A protein surface that mixes oily and charged side chains is an awkward thing to bind. Covering the oily ones is favorable, but covering a charge strips away its water, and the binder has to offer something in return. That is the problem here for a nanobody facing the helices and loops of a glyoxalase/bleomycin resistance protein/dioxygenase from Pseudomonadota. Every structure and outcome that follows is computed, and none has been measured.

The target sequence: MAVQLNHTIVWSSDQTMSARFLAEILGRPAPTRFGHFDVVELDNGVSLDFADAKGSIHPQHYAFLISDADFDAVLSRIRERGLEYWADPMRHRPGEINHNNGGRGVYFPDPDGHFLEVITRPYGSSAAEPVASG

The starting nanobody: EVQLVESGGGLVQPGGSLRLSCTASGMIFSIYIMGWYRQAPGNQRELAATITSRDTTNYADSVKGRFTISRDKNTVYLQMNSLKPEDTAVYYCHLYLLDPGGRFKAYWGQGTQVTVSS

Predicted complex (target, then binder):
């Protein structure tokens, strides 16, 4: 069996709000409760398990691979909700998207400063390679 | 619609203190994250401190132990002690909230200048 990420914890100041934020932006179903977590499940079976932090929240980076059609919807939801976004992780290009790896990408923060990214092509793709079906 | 009203900025000497306040007028639900982001000249806007409607706080490492965020009803306060020149920035009140229709919304204040200078 190949090694696969199954789940990870996302520390939050309010797990209900943070899970709903991500689900809404990504167009995922409403979070479900699992034990003490609010869970956002991705299409590849990986789950993000949101939990209330007891101390400082150190920002993490999460990148999500999505279709071109979904990218337009995600960007629209980001804009409609007044969220800041950038083409790059250093925040040098505000209000822009990038075309890295022959696709599109954008960075935006979650409510606790976790730095999120959506991309339409995996890192290392060339513009000449077709996007995997899916 | 929600409006954010900020106050409390100004000029202080290093080591001094300021207290910022931000009131969210028109807010009618109980689930939110509110606080301040700051932007120094030539830099990106960065989280300084936030507090939730359940009183959970989050601070940037650069301000821990010097800044204290608190709230009273729909007003949040940022007590800034032991101010350093590096704290010079425009401080923007920010609100993430879940409205009665179940939609997430974010709001920004107009910003208030804090200048720490000898």
């Amino acid at each position: 069996m190949a090694v696969q990420l199954n789940h990870t914890i996302v520390w939050s100041s309010d797990q209900t709000m943070s899970a709903r934020f991500l689900a809404e932006i990504l167009g995922r179903p409403a979070p479900t409760r699992f034990g003490h977590f609010d869970v956002v499940e991705l299409d590849n079976g990986v789950s993000l398990d949101f939990a209330d932090a007891k101390g400082s929240i150190h920002p993490q980076h999460y990148a999500f691979l999505i279709s071109d059609a979904d990218f337009d919807a995600v960007l629209s939801r980001i804009r409609e909700r007044g969220l800041e976004y950038w083409a790059d992780p250093m925040r040098h290009r505000p209000g822009e998207i990038n075309h890295n790896n022959g696709g599109r990408g954008v960075y935006f923060p979650d409510p606790d400063g976790h730095f999120l990214e959506v991309i339409t092509r995996p890192y290392g793709s060339s513009a000449a390679e077709p996007v995997a079906s899916g | 619609e929600v409006q954010l009203v900020e106050s409390g900025g100004g000029l202080v000497q290093p080591g001094g203190s300021l207290r910022l306040s931000c009131t969210a007028s028109g807010m009618i639900f109980s689930i939110y994250i509110m606080g301040w982001y700051r932007q120094a000249p030539g830099n990106q806007r960065e989280l300084a401190a936030t507090i939730t409607s359940r009183d959970t706080t989050n601070y940037a490492d650069s301000v821990k132990g010097r800044f204290t965020i608190s709230r009273d009803k729909n007003t949040v306060y940022l007590q800034m002690n032991s101010l350093k020149p590096e704290d010079t920035a425009v401080y923007y009140c920010h609100l993430y909230l879940l409205d009665p229709g179940g939609r997430f919304k974010a709001y920004w204040g107009q910003g208030t200048q804090v200048t720490v200078s000898s």

Residues are numbered sequentially along each chain, without an antibody numbering scheme. Substitutions are always in the nanobody, mainly its binding loops (the CDRs), and each candidate is built on the current lead and compared with it. The starting design is the first lead, and prediction cannot place it reliably on the target.

## Candidate 1: positions 33 and 56

We begin with isoleucine 33 to valine in CDR1 and threonine 56 to isoleucine in CDR2. Without a reliable pose, neither original residue has known partners.

The candidate ranks lower. Shortening one oily side chain and removing a hydroxyl from another leaves the placement uncertain, so there are no contacts to explain the drop.

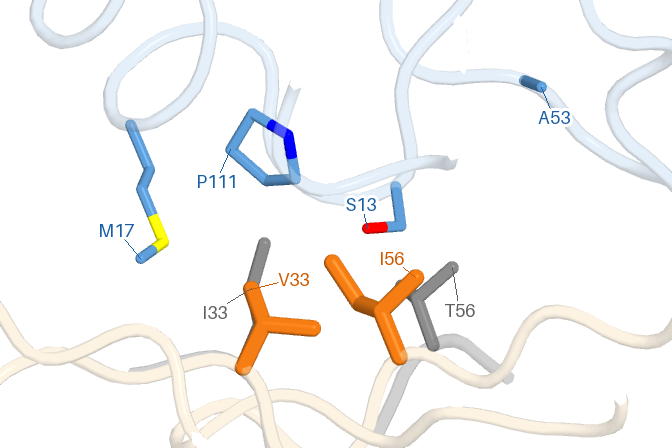
Isoleucine 33 to valine and threonine 56 to isoleucine, with old side chains in gray, new ones in orange, and target residues including Ser13, Met17 and Pro111 in blue. These views use one predicted model apiece and draw its polar contacts as dashes; a bond that most other predictions lack is treated as absent in the text.

## Candidate 2: positions 54 and 104

Arginine 54 to serine removes a CDR2 charge, and phenylalanine 104 to tyrosine adds a hydroxyl in CDR3. What the original residues touch is unknown.

This pair ranks lower than the start. The nanobody remains unplaced, and the cause is unclear.

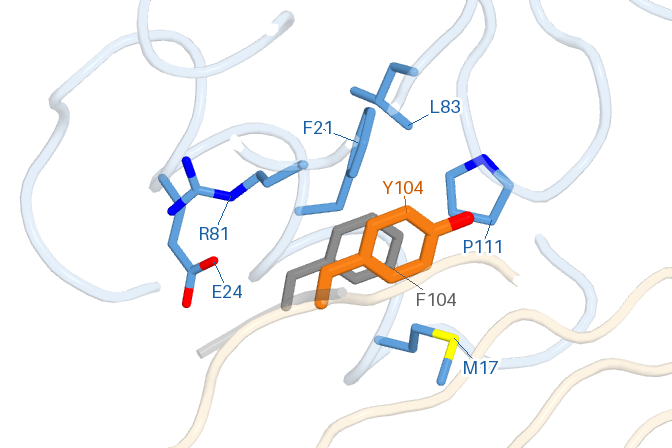
Phenylalanine 104 to tyrosine, with target Met17, Phe21, Glu24 and Arg81.

## Candidate 3: positions 58 and 96

Asparagine 58 to valine in CDR2 accompanies tyrosine 96 to phenylalanine in CDR3, replacing polar groups whose partners are undefined.

The result is a lower rank. Extra hydrophobicity in this form produces no dependable pose.

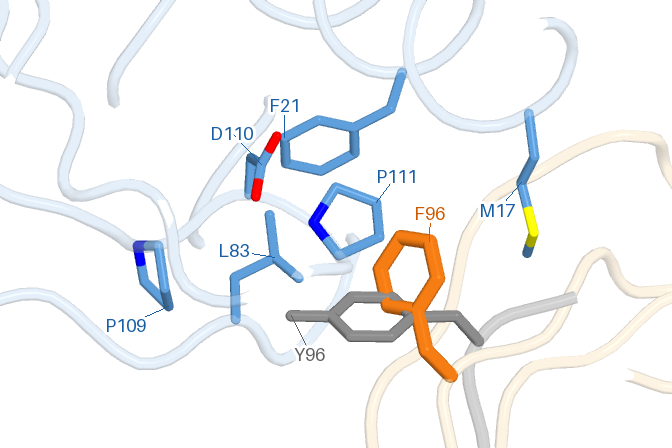
Tyrosine 96 to phenylalanine, with target Met17, Phe21, Leu83 and Pro111.

## Candidate 4: positions 97 and 104

Leucine 97 to phenylalanine and phenylalanine 104 to glutamine effectively move an aromatic ring along CDR3. Neither starting residue has an assignable contact.

Against the start, it ranks lower, with no trustworthy interface to show why.

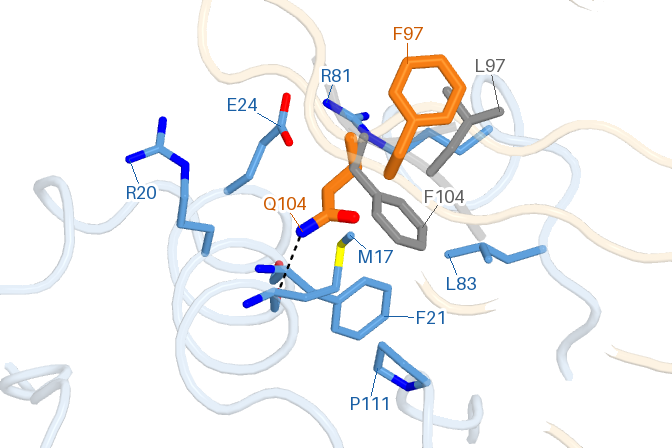
Leucine 97 to phenylalanine and phenylalanine 104 to glutamine, with target Met17, Arg20, Phe21 and Glu24.

## Candidate 5: positions 98 and 104

Leucine 98 to tyrosine and phenylalanine 104 to arginine make CDR3 more polar, replacing oily residues of unknown placement.

The candidate ranks lower and its docking stays ambiguous. The starting design remains the current lead.

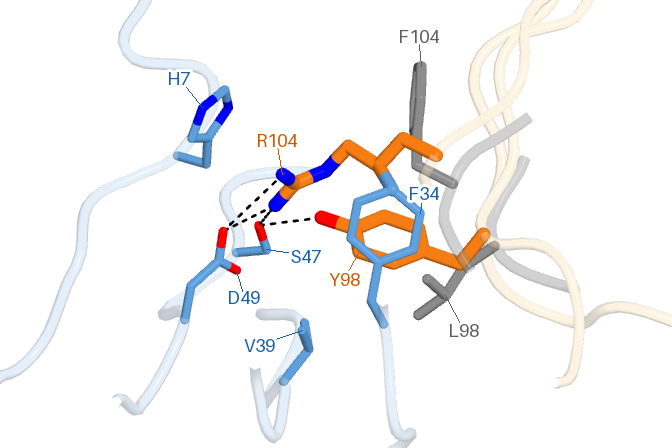
Leucine 98 to tyrosine and phenylalanine 104 to arginine, with the old binder overlaid on the new pose near target His7, Phe34 and Asp49.

## Candidate 6: positions 56 and 96

Next come threonine 56 to valine in CDR2 and tyrosine 96 to leucine in CDR3. Both original residues carry hydroxyls, and neither has an established partner.

This one ranks far higher and becomes the current lead. A well-defined pose appears, with Val56 against target Ser13 and Leu96 nestled among target Met17, Phe21 and Pro111.

Leucine plausibly suits that oily patch because it is compact and has no polar group to bury. Valine keeps threonine's shape without its hydroxyl. Since the substitutions arrive together, the credit cannot be divided.

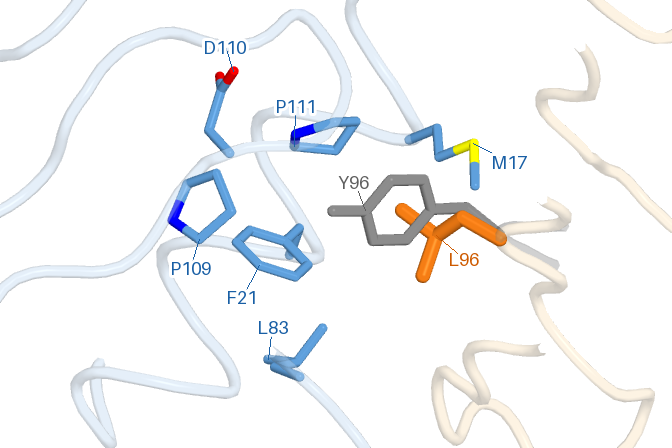
Tyrosine 96 to leucine, with target Met17, Phe21, Leu83 and Pro111.

## Candidate 7: positions 33 and 52

The substitutions are isoleucine 33 to leucine in CDR1 and threonine 52 to isoleucine in CDR2. Ile33 rests on target Met17 and Pro111, and Thr52 on target Ser13.

The pair ranks far lower, and the pose dissolves. Altered branching at 33 or added bulk at 52 could disturb the fit.

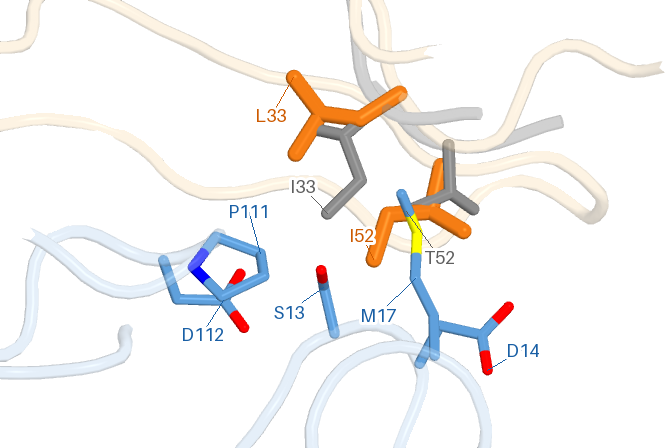
Isoleucine 33 to leucine and threonine 52 to isoleucine, overlaid on the earlier pose beside target Ser13, Met17 and Pro111.

## Candidate 8: positions 96 and 98

In CDR3 we have leucine 96 to lysine and leucine 98 to valine. Leu96 occupies the target's Met17, Phe21 and Pro111 patch, while Leu98 leans on target Arg20.

A far lower rank follows, with no reliable placement. Lysine would bring a charge into oily surroundings, and the shorter valine may fall short of Arg20. Either could be responsible.

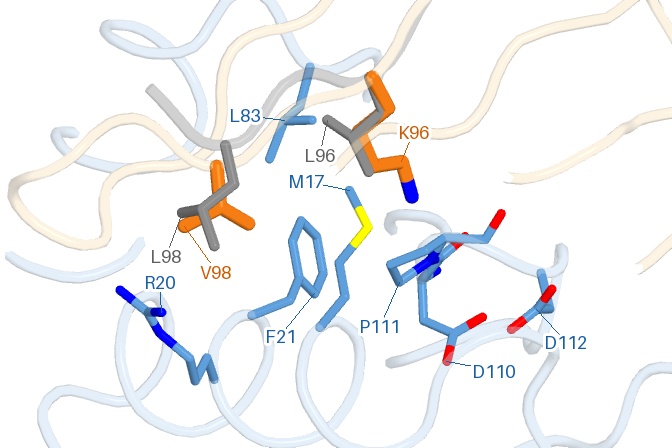
Leucine 96 to lysine and leucine 98 to valine, overlaid on the earlier pose beside target Met17, Arg20, Phe21 and Pro111.

## Candidate 9: positions 31 and 104

Isoleucine 31 to leucine in CDR1 is paired with phenylalanine 104 to tyrosine in CDR3. Ile31 touches target Met17, and Phe104 lies across target Met17, Arg20, Phe21 and Glu24.

The candidate ranks far lower and loses its defined pose. A closely packed ring may have no room for a hydroxyl, though the reshaped side chain at 31 could also matter.

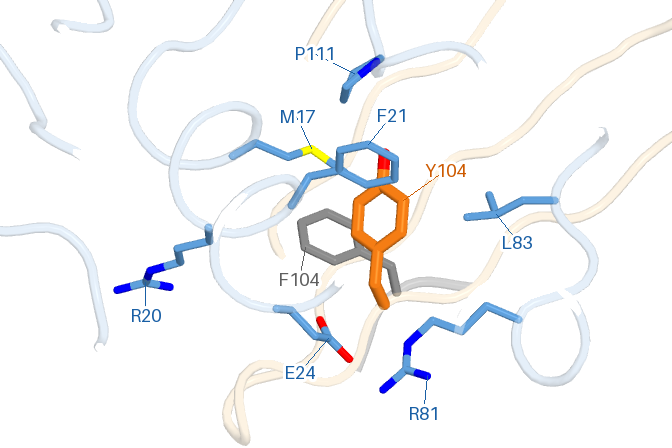
Phenylalanine 104 to tyrosine, with target Met17, Arg20, Phe21 and Glu24.

## Candidate 10: positions 32 and 104

Here the substitutions are tyrosine 32 to leucine in CDR1 and phenylalanine 104 to glycine. Tyr32 only grazes target Met17, whereas Phe104 covers a broad stretch of that helix.

This design ranks far lower, and prediction can no longer place it. Glycine removes the ring and loosens the loop, making it the likelier culprit, although it is not tested alone.

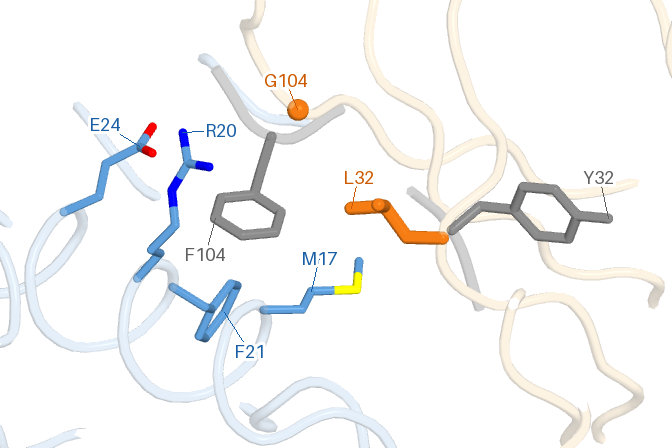
Tyrosine 32 to leucine and phenylalanine 104 to glycine, overlaid on the earlier pose beside target Met17, Arg20, Phe21 and Glu24.

## Candidate 11: positions 54 and 105

Arginine 54 to lysine in CDR2 and lysine 105 to arginine in CDR3 both preserve charge. Arg54 brushes target Asp14, and Lys105 just reaches target Arg81.

The exchange ranks higher, and both substitutions join the current lead. Lys54 forms a salt bridge with Asp14, while Arg105 lightly touches target Glu80 and Arg81. Lysine's smaller charged tip may meet the aspartate more easily, but Arg105 could contribute too.

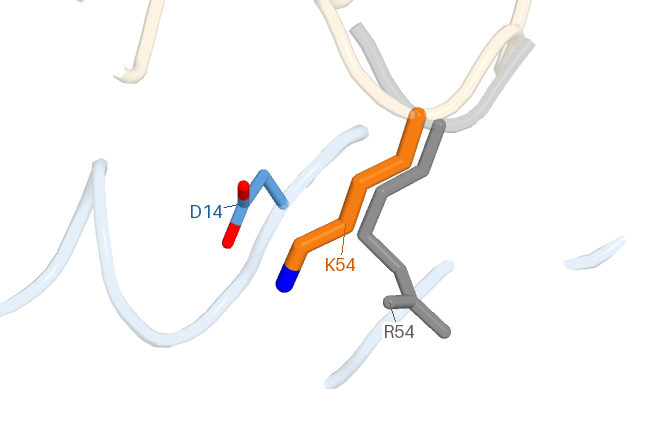
Arginine 54 to lysine, with target Asp14.

## Candidate 12: positions 56 and 104

Valine 56 to serine comes with phenylalanine 104 to tryptophan. Val56 sits against target Ser13. Phe104 covers target Met17, Arg20 and Phe21, and its backbone hydrogen-bonds to target Glu24.

It ranks far lower than the current lead. Ser56 hydrogen-bonds to the backbone of Ser13, and Trp104 adds a hydrogen bond to Glu24, but both Trp104 and the binder's Leu98 are off Arg20. New contacts elsewhere, including binder Leu47 on target Asp112, suggest a shifted pose. The added hydrogen bonds apparently do not repay the lost packing.

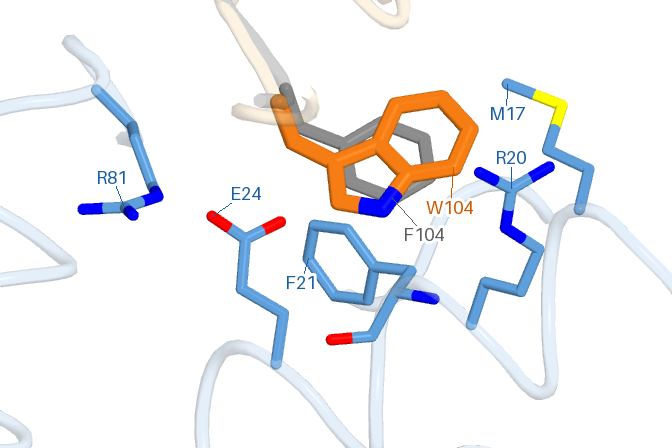
Phenylalanine 104 to tryptophan, with target Met17, Arg20, Phe21 and Glu24.

## Candidate 13: positions 54 and 96

Lysine 54 to arginine is combined with leucine 96 to phenylalanine. Lys54 pairs with target Asp14, and Leu96 contacts target Met17, Phe21 and Pro111.

The combination ranks lower. Phe96 keeps those partners and reaches target Leu83, and binder Arg103 gains a salt bridge with target Glu80. However, Arg54 only skims Asp14, and binder Ile33 leaves Pro111. The missing Asp14 salt bridge or crowding by the larger ring may outweigh the gains.

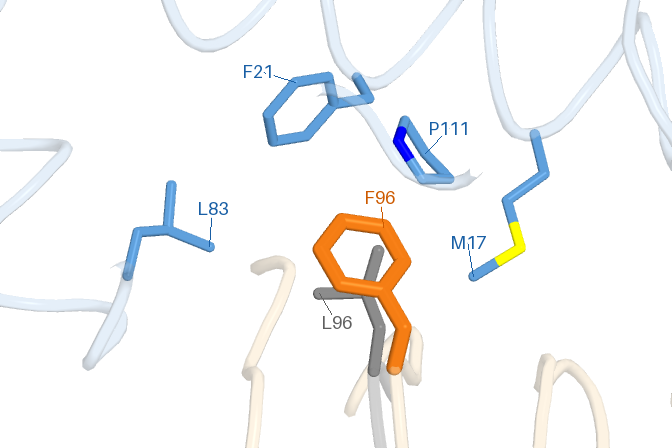
Leucine 96 to phenylalanine, with target Met17, Phe21, Leu83 and Pro111.

## Candidate 14: position 33

Isoleucine 33 to lysine puts a charge in CDR1, where the oily isoleucine lies against target Met17 and Pro111.

This candidate ranks far higher and takes over as the current lead. Lys33 hydrogen-bonds to the backbone of Pro111, and its binder neighbor Tyr32 settles onto target Asp14, Met17 and Pro111. Some contacts go, including binder Thr52 on target Ser13 and binder Leu96 on Met17.

With only one substitution, the credit is clear. The likely reason is that lysine offers the proline's backbone oxygen a donor, which isoleucine, valine and leucine side chains cannot, while Tyr32 takes over the packing.

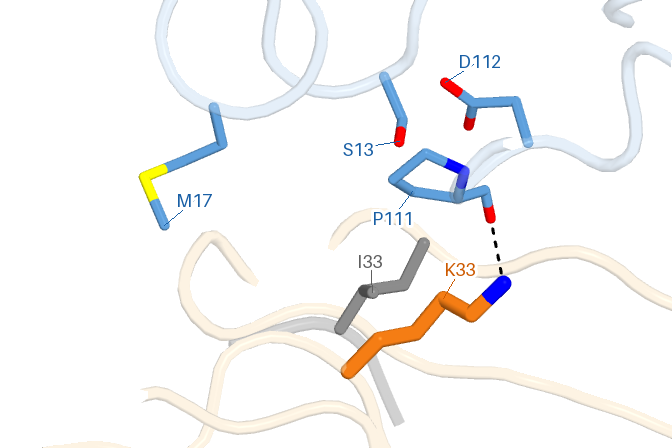
Isoleucine 33 to lysine, with target Ser13, Met17, Pro111 and Asp112.

## Candidate 15: positions 104 and 105

Phenylalanine 104 to tyrosine and arginine 105 to lysine alter adjacent CDR3 residues. Phe104 holds its place on the target's Met17 to Glu24 stretch, and Arg105 now hydrogen-bonds to the backbone of target Glu80.

The design ranks far lower, with no convincing pose. Tyrosine at 104 has accompanied a drop each time, which suggests its hydroxyl is unwelcome, but lysine may also fail to reproduce arginine's hydrogen bond.

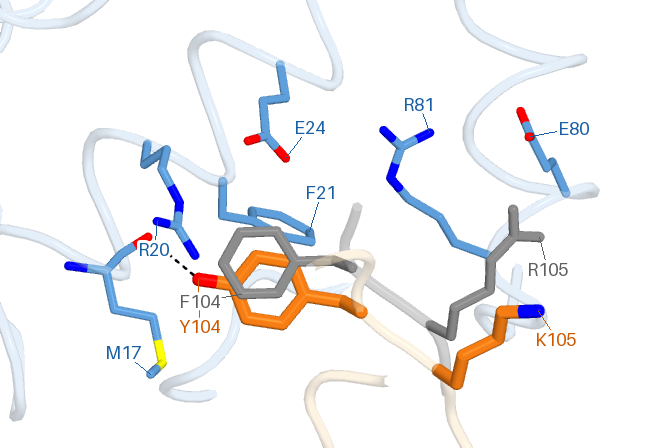
Phenylalanine 104 to tyrosine and arginine 105 to lysine, with target Met17, Phe21, Glu24 and Glu80.

## Candidate 16: position 102

Glycine 102 to glutamate adds an acidic side chain in CDR3, where the glycine's backbone hydrogen-bonds to target Arg20.

The substitution ranks lower. Glu102 makes a salt bridge with Arg20, and binder Ile31 and Leu96 regain target Met17, but binder Tyr32 loses its hold on target Asp14, Met17 and Pro111. Glycine may allow a loop shape that seats the whole nanobody better, an advantage the salt bridge does not replace.

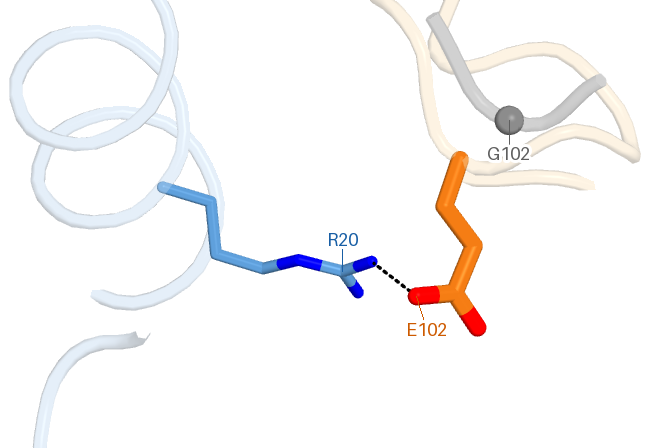
Glycine 102 to glutamate, with target Arg20.

## What this target wants

Candidate 14 is the best design overall, ranking far higher than the start with a confidently predicted interface. It carries Lys33, Lys54, Val56, Leu96 and Arg105.

Its sequence: EVQLVESGGGLVQPGGSLRLSCTASGMIFSIYKMGWYRQAPGNQRELAATITSKDVTNYADSVKGRFTISRDKNTVYLQMNSLKPEDTAVYYCHLLLLDPGGRFRAYWGQGTQVTVSS

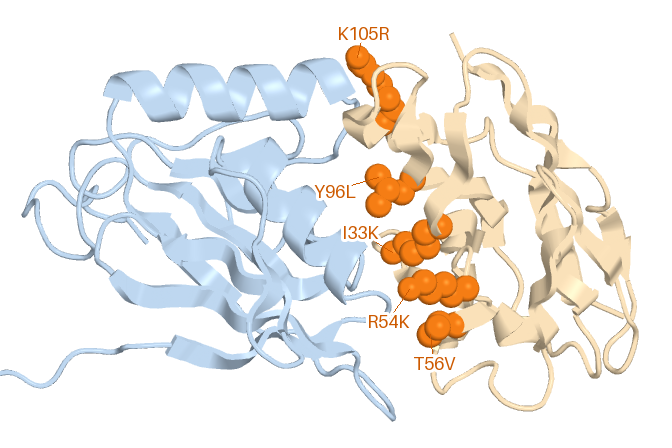
The final complex, with the target in pale blue, the binder in pale orange, and side chains that differ from the start as orange spheres.

The predictions favor a hydrophobic center. The binder's Phe104 and Leu98 cover target Met17 and Arg20, with Phe104 also reaching Phe21, while binder Tyr32 and the compact Leu96 meet target Pro111. A small nonpolar valine suits binder position 56, beside target Ser13.

Around that center, they favor long, positively charged side chains with specific partners: binder Lys33 for the backbone of target Pro111, Lys54 for target Asp14, and Arg105 for the backbone of target Glu80. Lys33 has the firmest support because it is tested alone. The binder's framework also contributes untested contacts, with Gln44 at target Met90 and Arg91, and Trp108 on target Glu84.

The predictions argue for keeping glycine over glutamate at 102, avoiding a charge or an aromatic ring at 96, and leaving Phe104 in place, though the evidence at 96 and 104 comes only from paired substitutions. On this surface, a new hydrogen bond or salt bridge appears worthwhile only when the surrounding packing holds or is replaced.